# Tuning a minibinder against a Haloterrigena polymerase beta domain protein

The target is a region of a DNA polymerase beta domain-containing protein from Haloterrigena, possibly a single domain. The binding site combines an exposed β-strand with neighbouring loops and helices.

Target sequence: MAGVDLLESIGAVRIRETPQRNYVSIDPDRLQKDDSILAIEQSEFHEPIRAFVTRIREAVRETDAIEDVLGIVVFGSVARGEADRRSDIDLFVVVDGDRTSARRAVADTVADLSERRFDGDRFEFEPYVESAESARRAGPKLRKIFTEGVTVDGSERLHSIRKAVITDE

Starting minibinder, 77 residues: GIVRVNVDGQEFTVDINSEEDIALLFRDVGRGDYNPENIEMYYEKADGFSEEDERRVIFLILLLYFFLRYLRYLRSQ

The predicted pose of the binder on its target:
């Protein structure tokens, strides 16, 4: 039991108990200490993605209508390790708060980041932004995102959304 | 005891004490392209799940996670 208790106490394995069932899942953020971005196979995208995560969290802290960033998931060709020079970095952002305000804050952040160079290169970011509530209704698109995606900034609430979307079939 | 294993919405039924069931799980999952982030397992609280069985479920989910991570790494080369 000591090994299981240790893994649960550091959060690597999550156990959810109901009256009839126990559910066991993985928290990937805690298995990849401090740098889930390293799961992105093509390393040229690491710094642009890190900047995106940092700047989005800053922008959200400055936006009263948004309580928190619940998660950021890279999807598309970057997540699959198949990106080329012309590929956009596709990012799903889910927030706790007003979706319209979040979309504006993210768009402003993307505009700034698109002018920045990372090791001499510029990158195009293509964000898809939802609130916690609207994400639960976005069905097939979110299933595709979570099936191919790499979580680069996570939370317990993102994990709940992912589980609902993946198992709702 | 029986554990249900869900990976990317696809469900497998595995007796946690059956080496054959576990081997078949890894064979079947190894043939696909599954996201290791999307593994969930569940089992009923009815009689039959000892503390050792629960530890086996924990070890299984971790083993499956790293197996799928490794397969995705190999495929990205």
């Amino acid at each position: 039991m000591a090994g299981v208790d240790l893994l649960e106490s550091i959060g690597a394995v999550r156990i959810r108990e109901t009256p009839q069932r126990n559910y066991v899942s993985i928290d990937p953020d805690r298995l990849q200490k401090d740098d889930s971005i390293l799961a992105i196979e093509q390393s040229e995208f690491h710094e642009p993605i890190r900047a995106f995560v940092t700047r989005i969290r800053e922008a959200v802290r400055e936006t009263d209508a948004i309580e928190d960033v619940l998660g950021i998931v890279v999807f598309g060709s970057v997540a699959r390790g198949e990106a080329d020079r012309r590929s956009d970095i596709d990012l799903f952002v889910v927030v706790d708060g007003d979706r319209t305000s979040a979309r504006r804050a993210v768009a402003d952040t993307v505009a700034d980041l698109s002018e920045r160079r990372f090791d001499g290169d510029r990158f195009e970011f293509e964000p898809y932004v939802e609130s916690a509530e609207s994400a639960r209704r976005a069905g097939p698109k979110l299933r595709k995102i979570f099936t191919e995606g790499v979580t680069v900034d996570g939370s317990e609430r993102l994990h709940s959304i992912r589980k609902a979307v993946i198992t709702d079939e | 005891g029986i554990v249900r294993v869900n990976v990317d919405g696809q469900e497998f039924t595995v007796d946690i004490n059956s080496e054959e069931d576990i081997a078949l799980l890894f064979r079947d999952v190894g043939r696909g392209d599954y996201n290791p982030e999307n593994i969930e397992m569940y089992y009923e609280k009815a009689d039959g799940f000892s503390e050792e069985d629960e530890r086996r479920v924990i070890f299984l989910i971790l083993l499956l996670y790293f197996f799928l991570r490794y397969l995705r790494y190999l495929r990205s080369q």

All structures and effects described here come from a predictive model, and none rests on a binding experiment. Each mutant is made from, and compared with, the best design so far, called the parent. Residues belong to the binder unless labelled as the target's.

## Mutant 1

N38K+Y43F+E44S+K45Q is less likely to bind, by the model. In the parent, loop residue N38 hydrogen-bonds to the backbone of target F146. In and just beyond strand 3, Y43 hydrogen-bonds to target N22, while E44 and K45 form salt bridges with target R21 and E17. The changes remove a hydroxyl and both bridging charges, but the mutant cannot be placed reliably, and no single cause can be assigned.

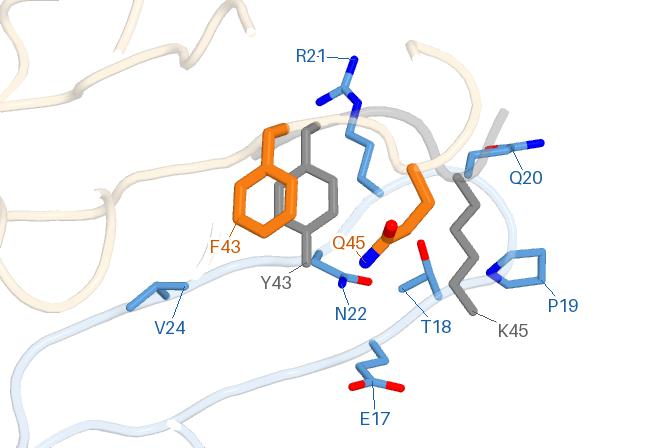
K45Q and Y43F near target E17, Q20 and N22, with old side chains gray, new ones orange and target residues blue. These views use one predicted model apiece and draw its polar contacts as dashes; the text counts only contacts that most of the models share.

## Mutant 2

E37K+V57S+R72E is predicted to impair binding. The parent's loop residue E37 hydrogen-bonds to target T151 and pairs with target R162. In helix 2, V57 rests against target V24, and R72 bonds to the backbone of target T147. Reversing two charges and making a hydrophobic contact polar could each be costly, though the mutant's position is too uncertain to tell.

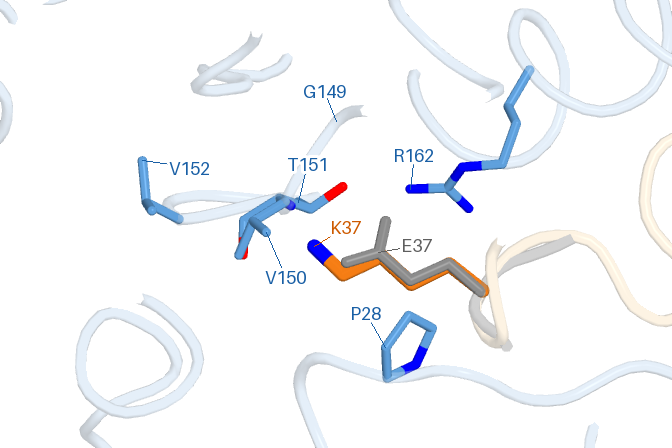
E37K, laid onto the parent's pose, near target P28, T151 and R162.

## Mutant 3

With Y42R+E44N+V57G+Y65W, predicted affinity is lower. The parent's Y42 lies against target R21 and Y23, and Y65 against target I26 and L31. Arginine at 42, with the acid at 44 gone, may repel target R21, while glycine at 57 gives up the side chain that meets target V24. No dependable complex emerges to test these ideas.

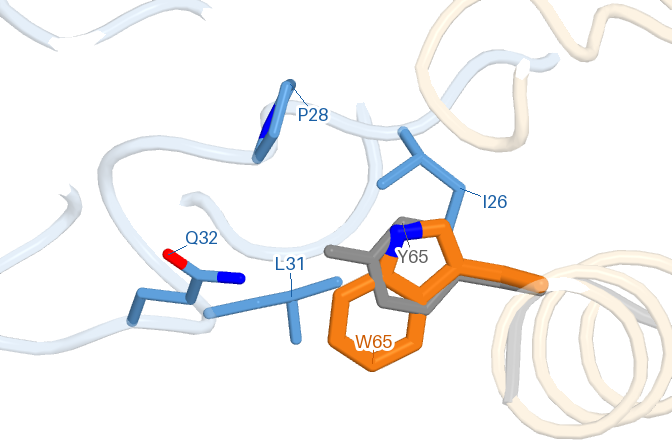
Y65W, laid onto the parent's pose, near target I26, L31 and Q32.

## Mutant 4

R27M+Y42S+F66Y is predicted to improve binding and becomes the parent. In strand 3, the small S42 keeps the tyrosine's contact with target Y23 and makes backbone and side-chain hydrogen bonds to target R21. Position 27 in helix 1 has no lasting contact before or after, and either ring at 66 only grazes target L31. The salt bridge from K45 to target E17 disappears. The new hydrogen bonds are a plausible source of the gain, but the changes are not separated.

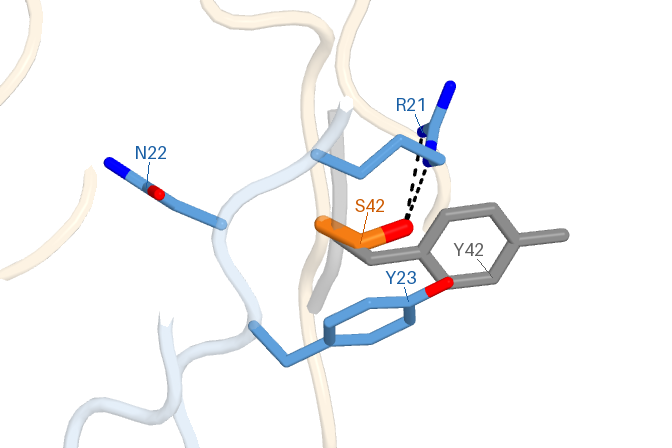
Y42S beside target R21, N22 and Y23.

## Mutant 5

By the model, E44D+R55M+I58P+L63R is more likely to bind, and all four changes are carried forward. In helix 2, R63 reaches the backbone of target E148, where leucine had no regular partner. P58 retains the contact with target V13, and position 55 stays unengaged. The shorter D44 loses the salt bridge to target R21.

The binder also settles differently: E19 pairs with target R80, and F26 meets target T147 as N35 releases it. The gain may belong to this rearrangement as a whole.

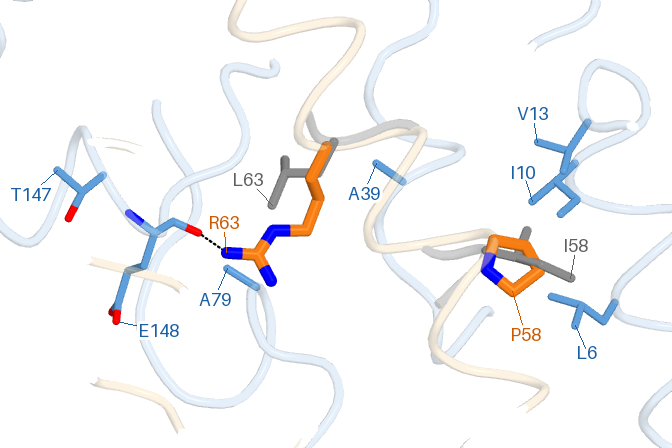
I58P and L63R near target V13 and E148, with the old binder laid onto the new pose.

## Mutant 6

Predicted affinity falls with F26A+M55P+P58G+Y65A. A26 loses the ring's contact with target T147, and G58 only brushes target V13 and its neighbours. P55 finds target G3 and L6, and A65 still touches target I26 and L31, but E19 and R56 both let go of target R80. Smaller side chains and a disturbed helix 2 are possible causes.

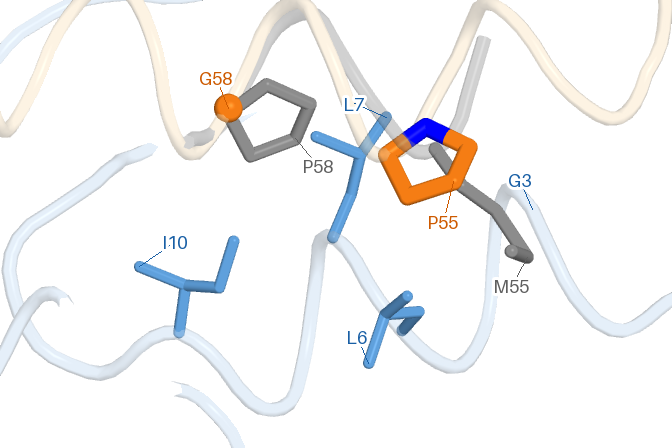
M55P and P58G near target G3, L6, L7 and I10, with the old binder laid onto the new pose.

## Mutant 7

I61G is predicted to weaken binding. From helix 2, isoleucine covers target V24, S25 and I26, whereas glycine scarcely reaches target I26. Y65 loses that residue too, and new contacts from I39, E40 and M41 evidently do not compensate. This hydrophobic face of the target strand appears to need a side chain over it.

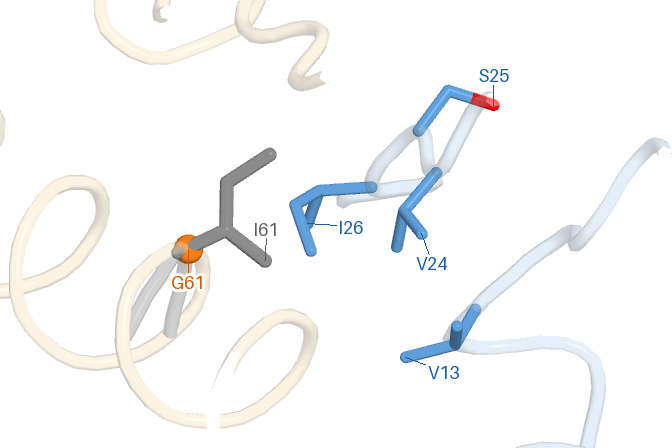
I61G facing target V24, S25 and I26.

## Mutant 8

E40K leaves predicted affinity about the same, so the parent stays. The glutamate in strand 3 lies against target Y23, while lysine makes only a glancing contact with target V24. Elsewhere, E37, Y65 and Y66 pick up target K33. Tolerance of a charge reversal suggests that the acid at 40 contributes little in this parent.

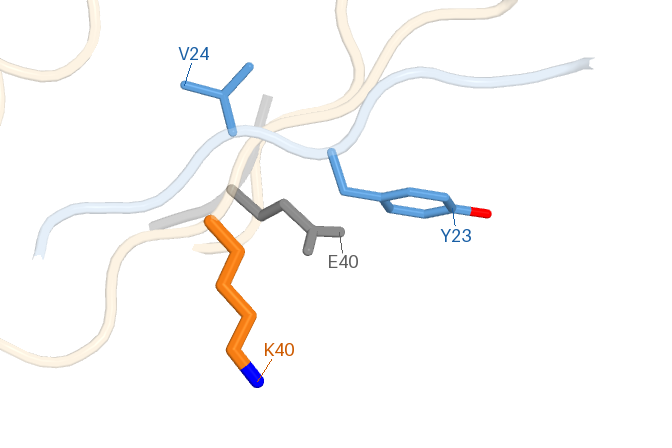
E40K beside target Y23 and V24.

## Mutant 9

R63Y makes the design less likely to bind, by the model. Tyrosine forms no persistent contact in place of the hydrogen bond from arginine to the backbone of target E148. The binder moves, restoring N35's bonds to the backbone of target F146 and T147 but separating E19 from target R80 and F26 from target T147. This partly undoes mutant 5, suggesting that the long, flexible arginine helps set the orientation.

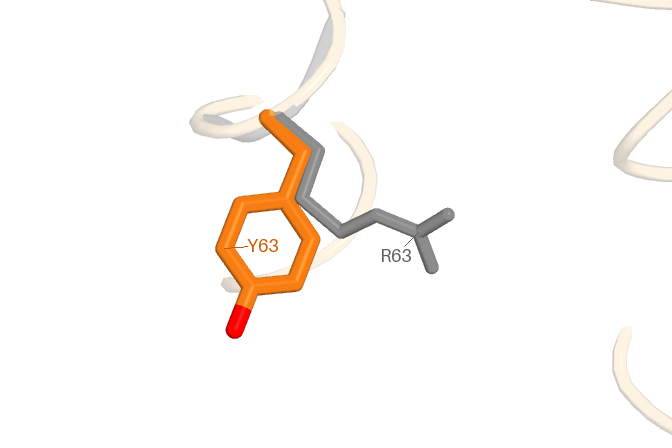
R63Y, with the old binder laid onto the new pose and no target residue close enough to draw.

## Mutant 10

K45R is predicted to be roughly neutral and is not kept. Arginine in this loop forms a salt bridge with target E17 but loses lysine's hydrogen bond to the backbone of target T18. Both residues pair backbone to backbone with target Q20. One polar contact seems simply to replace another.

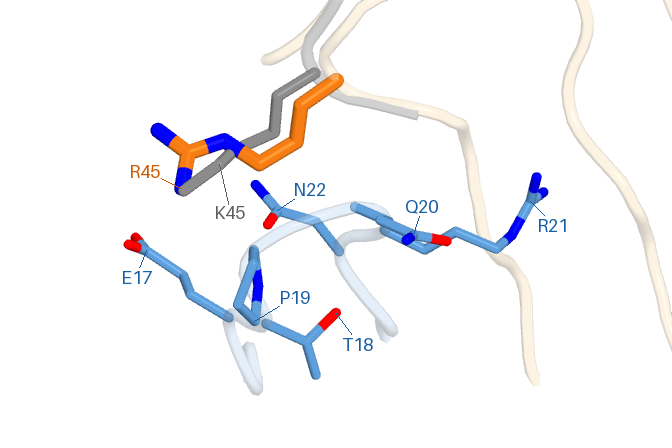
K45R near target E17, T18 and Q20.

## Mutant 11

Predicted affinity is essentially unchanged by I61V, and isoleucine remains. Valine, one carbon smaller, loses target S25 but still spans target V24 and I26, and P58 now reaches target V24 as well. Set beside the glycine result, this suggests that covering the two hydrophobic residues matters more than touching the serine between them.

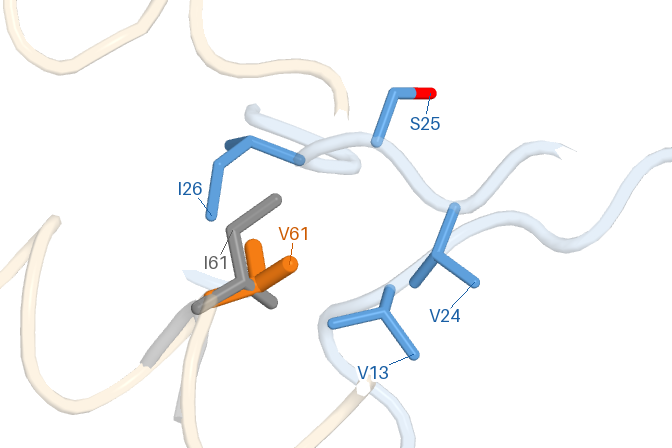
I61V facing target V24, S25 and I26.

## Mutant 12

M55R+P58I+F59L is far less likely to bind, by the model. Two changes restore starting residues, at the unengaged position 55 and at 58, which faces target V13. The third shrinks F59, whose ring projects from helix 2 onto target A39, I40 and E41. The mutant has no reliable placement, and this comparison alone cannot apportion the loss.

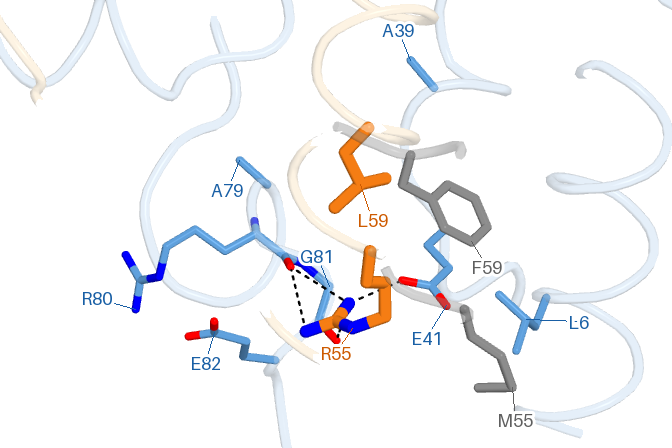
F59L and M55R near target A39, E41, R80 and E82.

## Mutant 13

S42Y+M55R+R63L is predicted to impair binding severely. It removes the serine that bonds to target R21 and the arginine that bonds to target E148, and the model no longer finds a convincing complex. All three replacements are starting residues, so their value may depend on the other changes accumulated since.

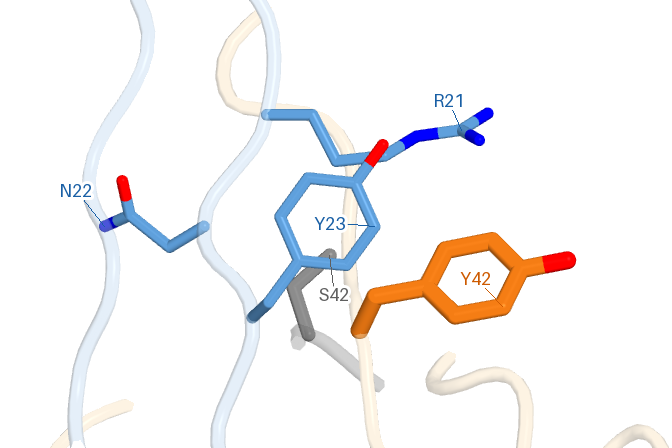
S42Y beside target R21, N22 and Y23.

## Mutant 14

For E37I+K45Q+P58F, predicted affinity is much lower. I37 retains only a faint version of glutamate's contact with target P28. Q45 keeps the backbone bonds to target T18 and Q20 and adds a hydrogen bond to target N22. The bulky F58 meets target I15 and V24 instead of target V13. These modest differences do not explain so large a loss.

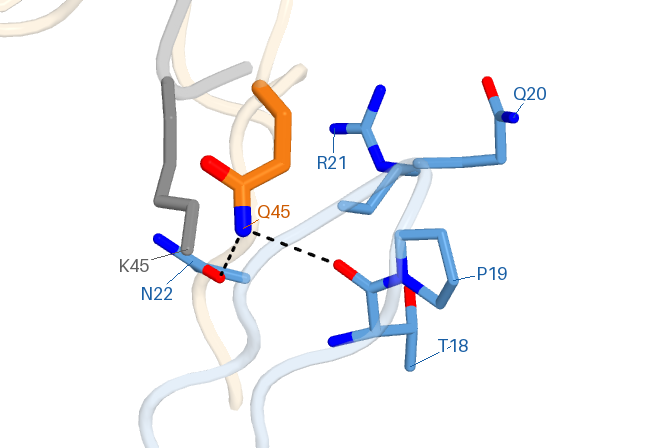
K45Q alongside target T18, Q20 and N22.

## Mutant 15

S42I has no clear effect on predicted binding, and serine is retained. Isoleucine still touches target Y23 but gives up the hydrogen bonds to target R21, which instead forms a salt bridge with D44. Those hydrogen bonds therefore seem replaceable, which tempers the explanation offered for mutant 4.

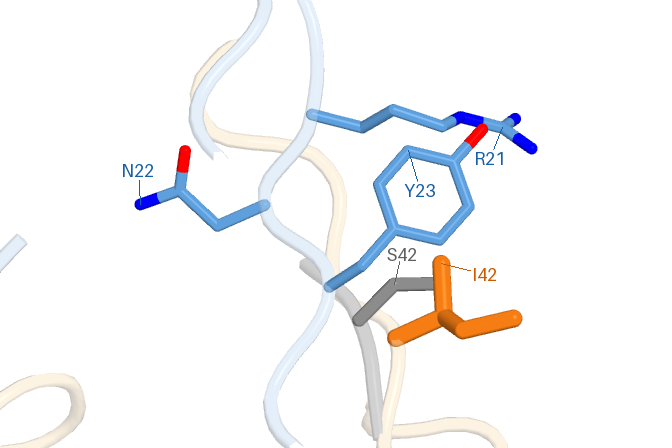
S42I beside target R21, N22 and Y23.

## Mutant 16

The model makes M27Q+K45H+F59K+L62V much less likely to bind and cannot position it with confidence. In the parent, M27 touches target T147, K45 bonds to the loop at target T18 and Q20, and L62 lies against target V13, I26 and A39. Shortening L62 while putting a charge in place of the F59 ring plausibly disrupts the hydrophobic face of helix 2, although the other changes may contribute.

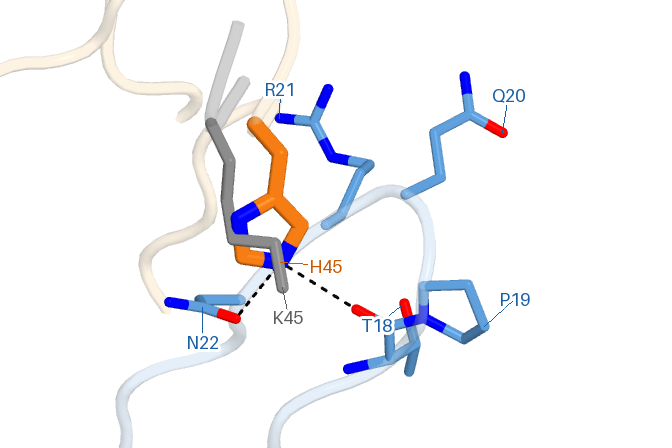
K45H alongside target T18, Q20 and N22.

## Mutant 17

F59L alone sharply lowers predicted affinity. The parent's ring spreads across target A39, I40 and E41, and with leucine no trustworthy complex remains. Leucine is also hydrophobic, so the ring's size and flat shape probably matter. This change could by itself account for mutant 12, and it makes F59K a strong suspect in mutant 16.

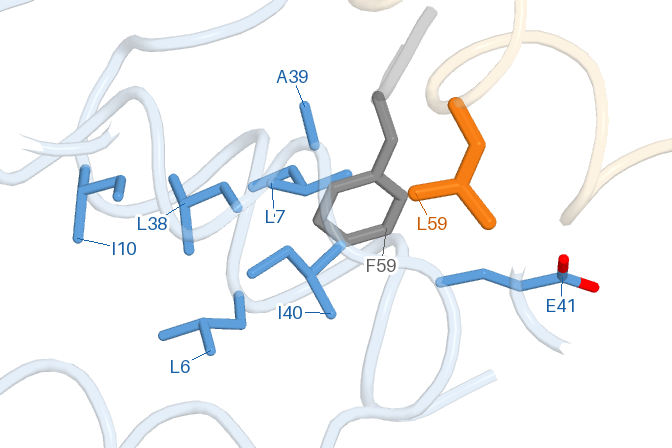
F59L near target L7, A39, I40 and E41.

## Mutant 18

I61R is predicted to improve binding greatly and is adopted. Like valine, arginine loses target S25 and keeps target V24 and I26, presumably covering them with its hydrocarbon stem. Elsewhere, E37 pairs with target K33, Y65 reaches that same lysine, and K45 meets target P19, while E19 loses its salt bridge to target R80. R61 forms no salt bridge with the target, and the contacts do not fully explain the size of the gain.

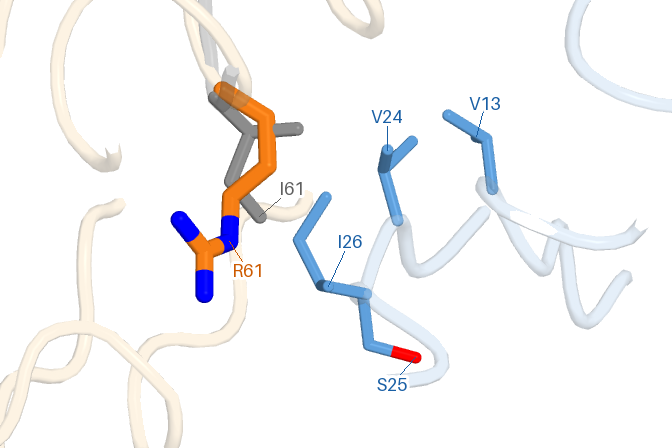
I61R facing target V24, S25 and I26.

## The resulting design

The best design is mutant 18, which carries R27M+Y42S+E44D+R55M+I58P+I61R+L63R+F66Y. Its predicted affinity is far higher than that of the starting design, and its interface is modelled with confidence.

Final sequence: GIVRVNVDGQEFTVDINSEEDIALLFMDVGRGDYNPENIEMSYDKADGFSEEDEMRVPFLRLRLYYFLRYLRYLRSQ

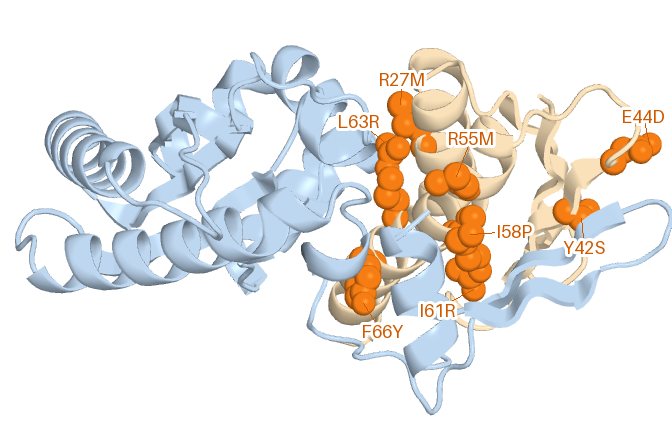
The final complex, with the target pale blue, the binder pale orange and side chains that differ from the start shown as orange spheres.

## What the target asks of a binder

The predictions favor a binder that pairs with the exposed target strand and lays a helix beside it. M41, Y43 and K45 bond backbone to backbone with target V24, N22 and Q20. Along helix 2, V57, P58, F59 and L62 supply nonpolar contacts to a surface that includes target V4, L7, V13, V24, I26 and A39. Further along, Y66 and R69 bond to the target loop around K33, and Y70 and Y73 lie against target H159, though the individual contributions of these residues are untested.

Single changes give the firmest guidance. Position 59 favors the phenylalanine ring. Position 61 needs a side chain that covers target V24 and I26, with arginine the best of those tried. Position 63 favors arginine over tyrosine, although its bond to target E148 is not among the final contacts. There is more freedom along the strand and its loop: 40 accepts glutamate or lysine, 42 serine or isoleucine, and 45 lysine or arginine.

The predictions argue against leucine at 59, glycine at 61 and tyrosine at 63. They also discourage trimming several side chains of helix 2 at once, though that evidence comes from combined changes.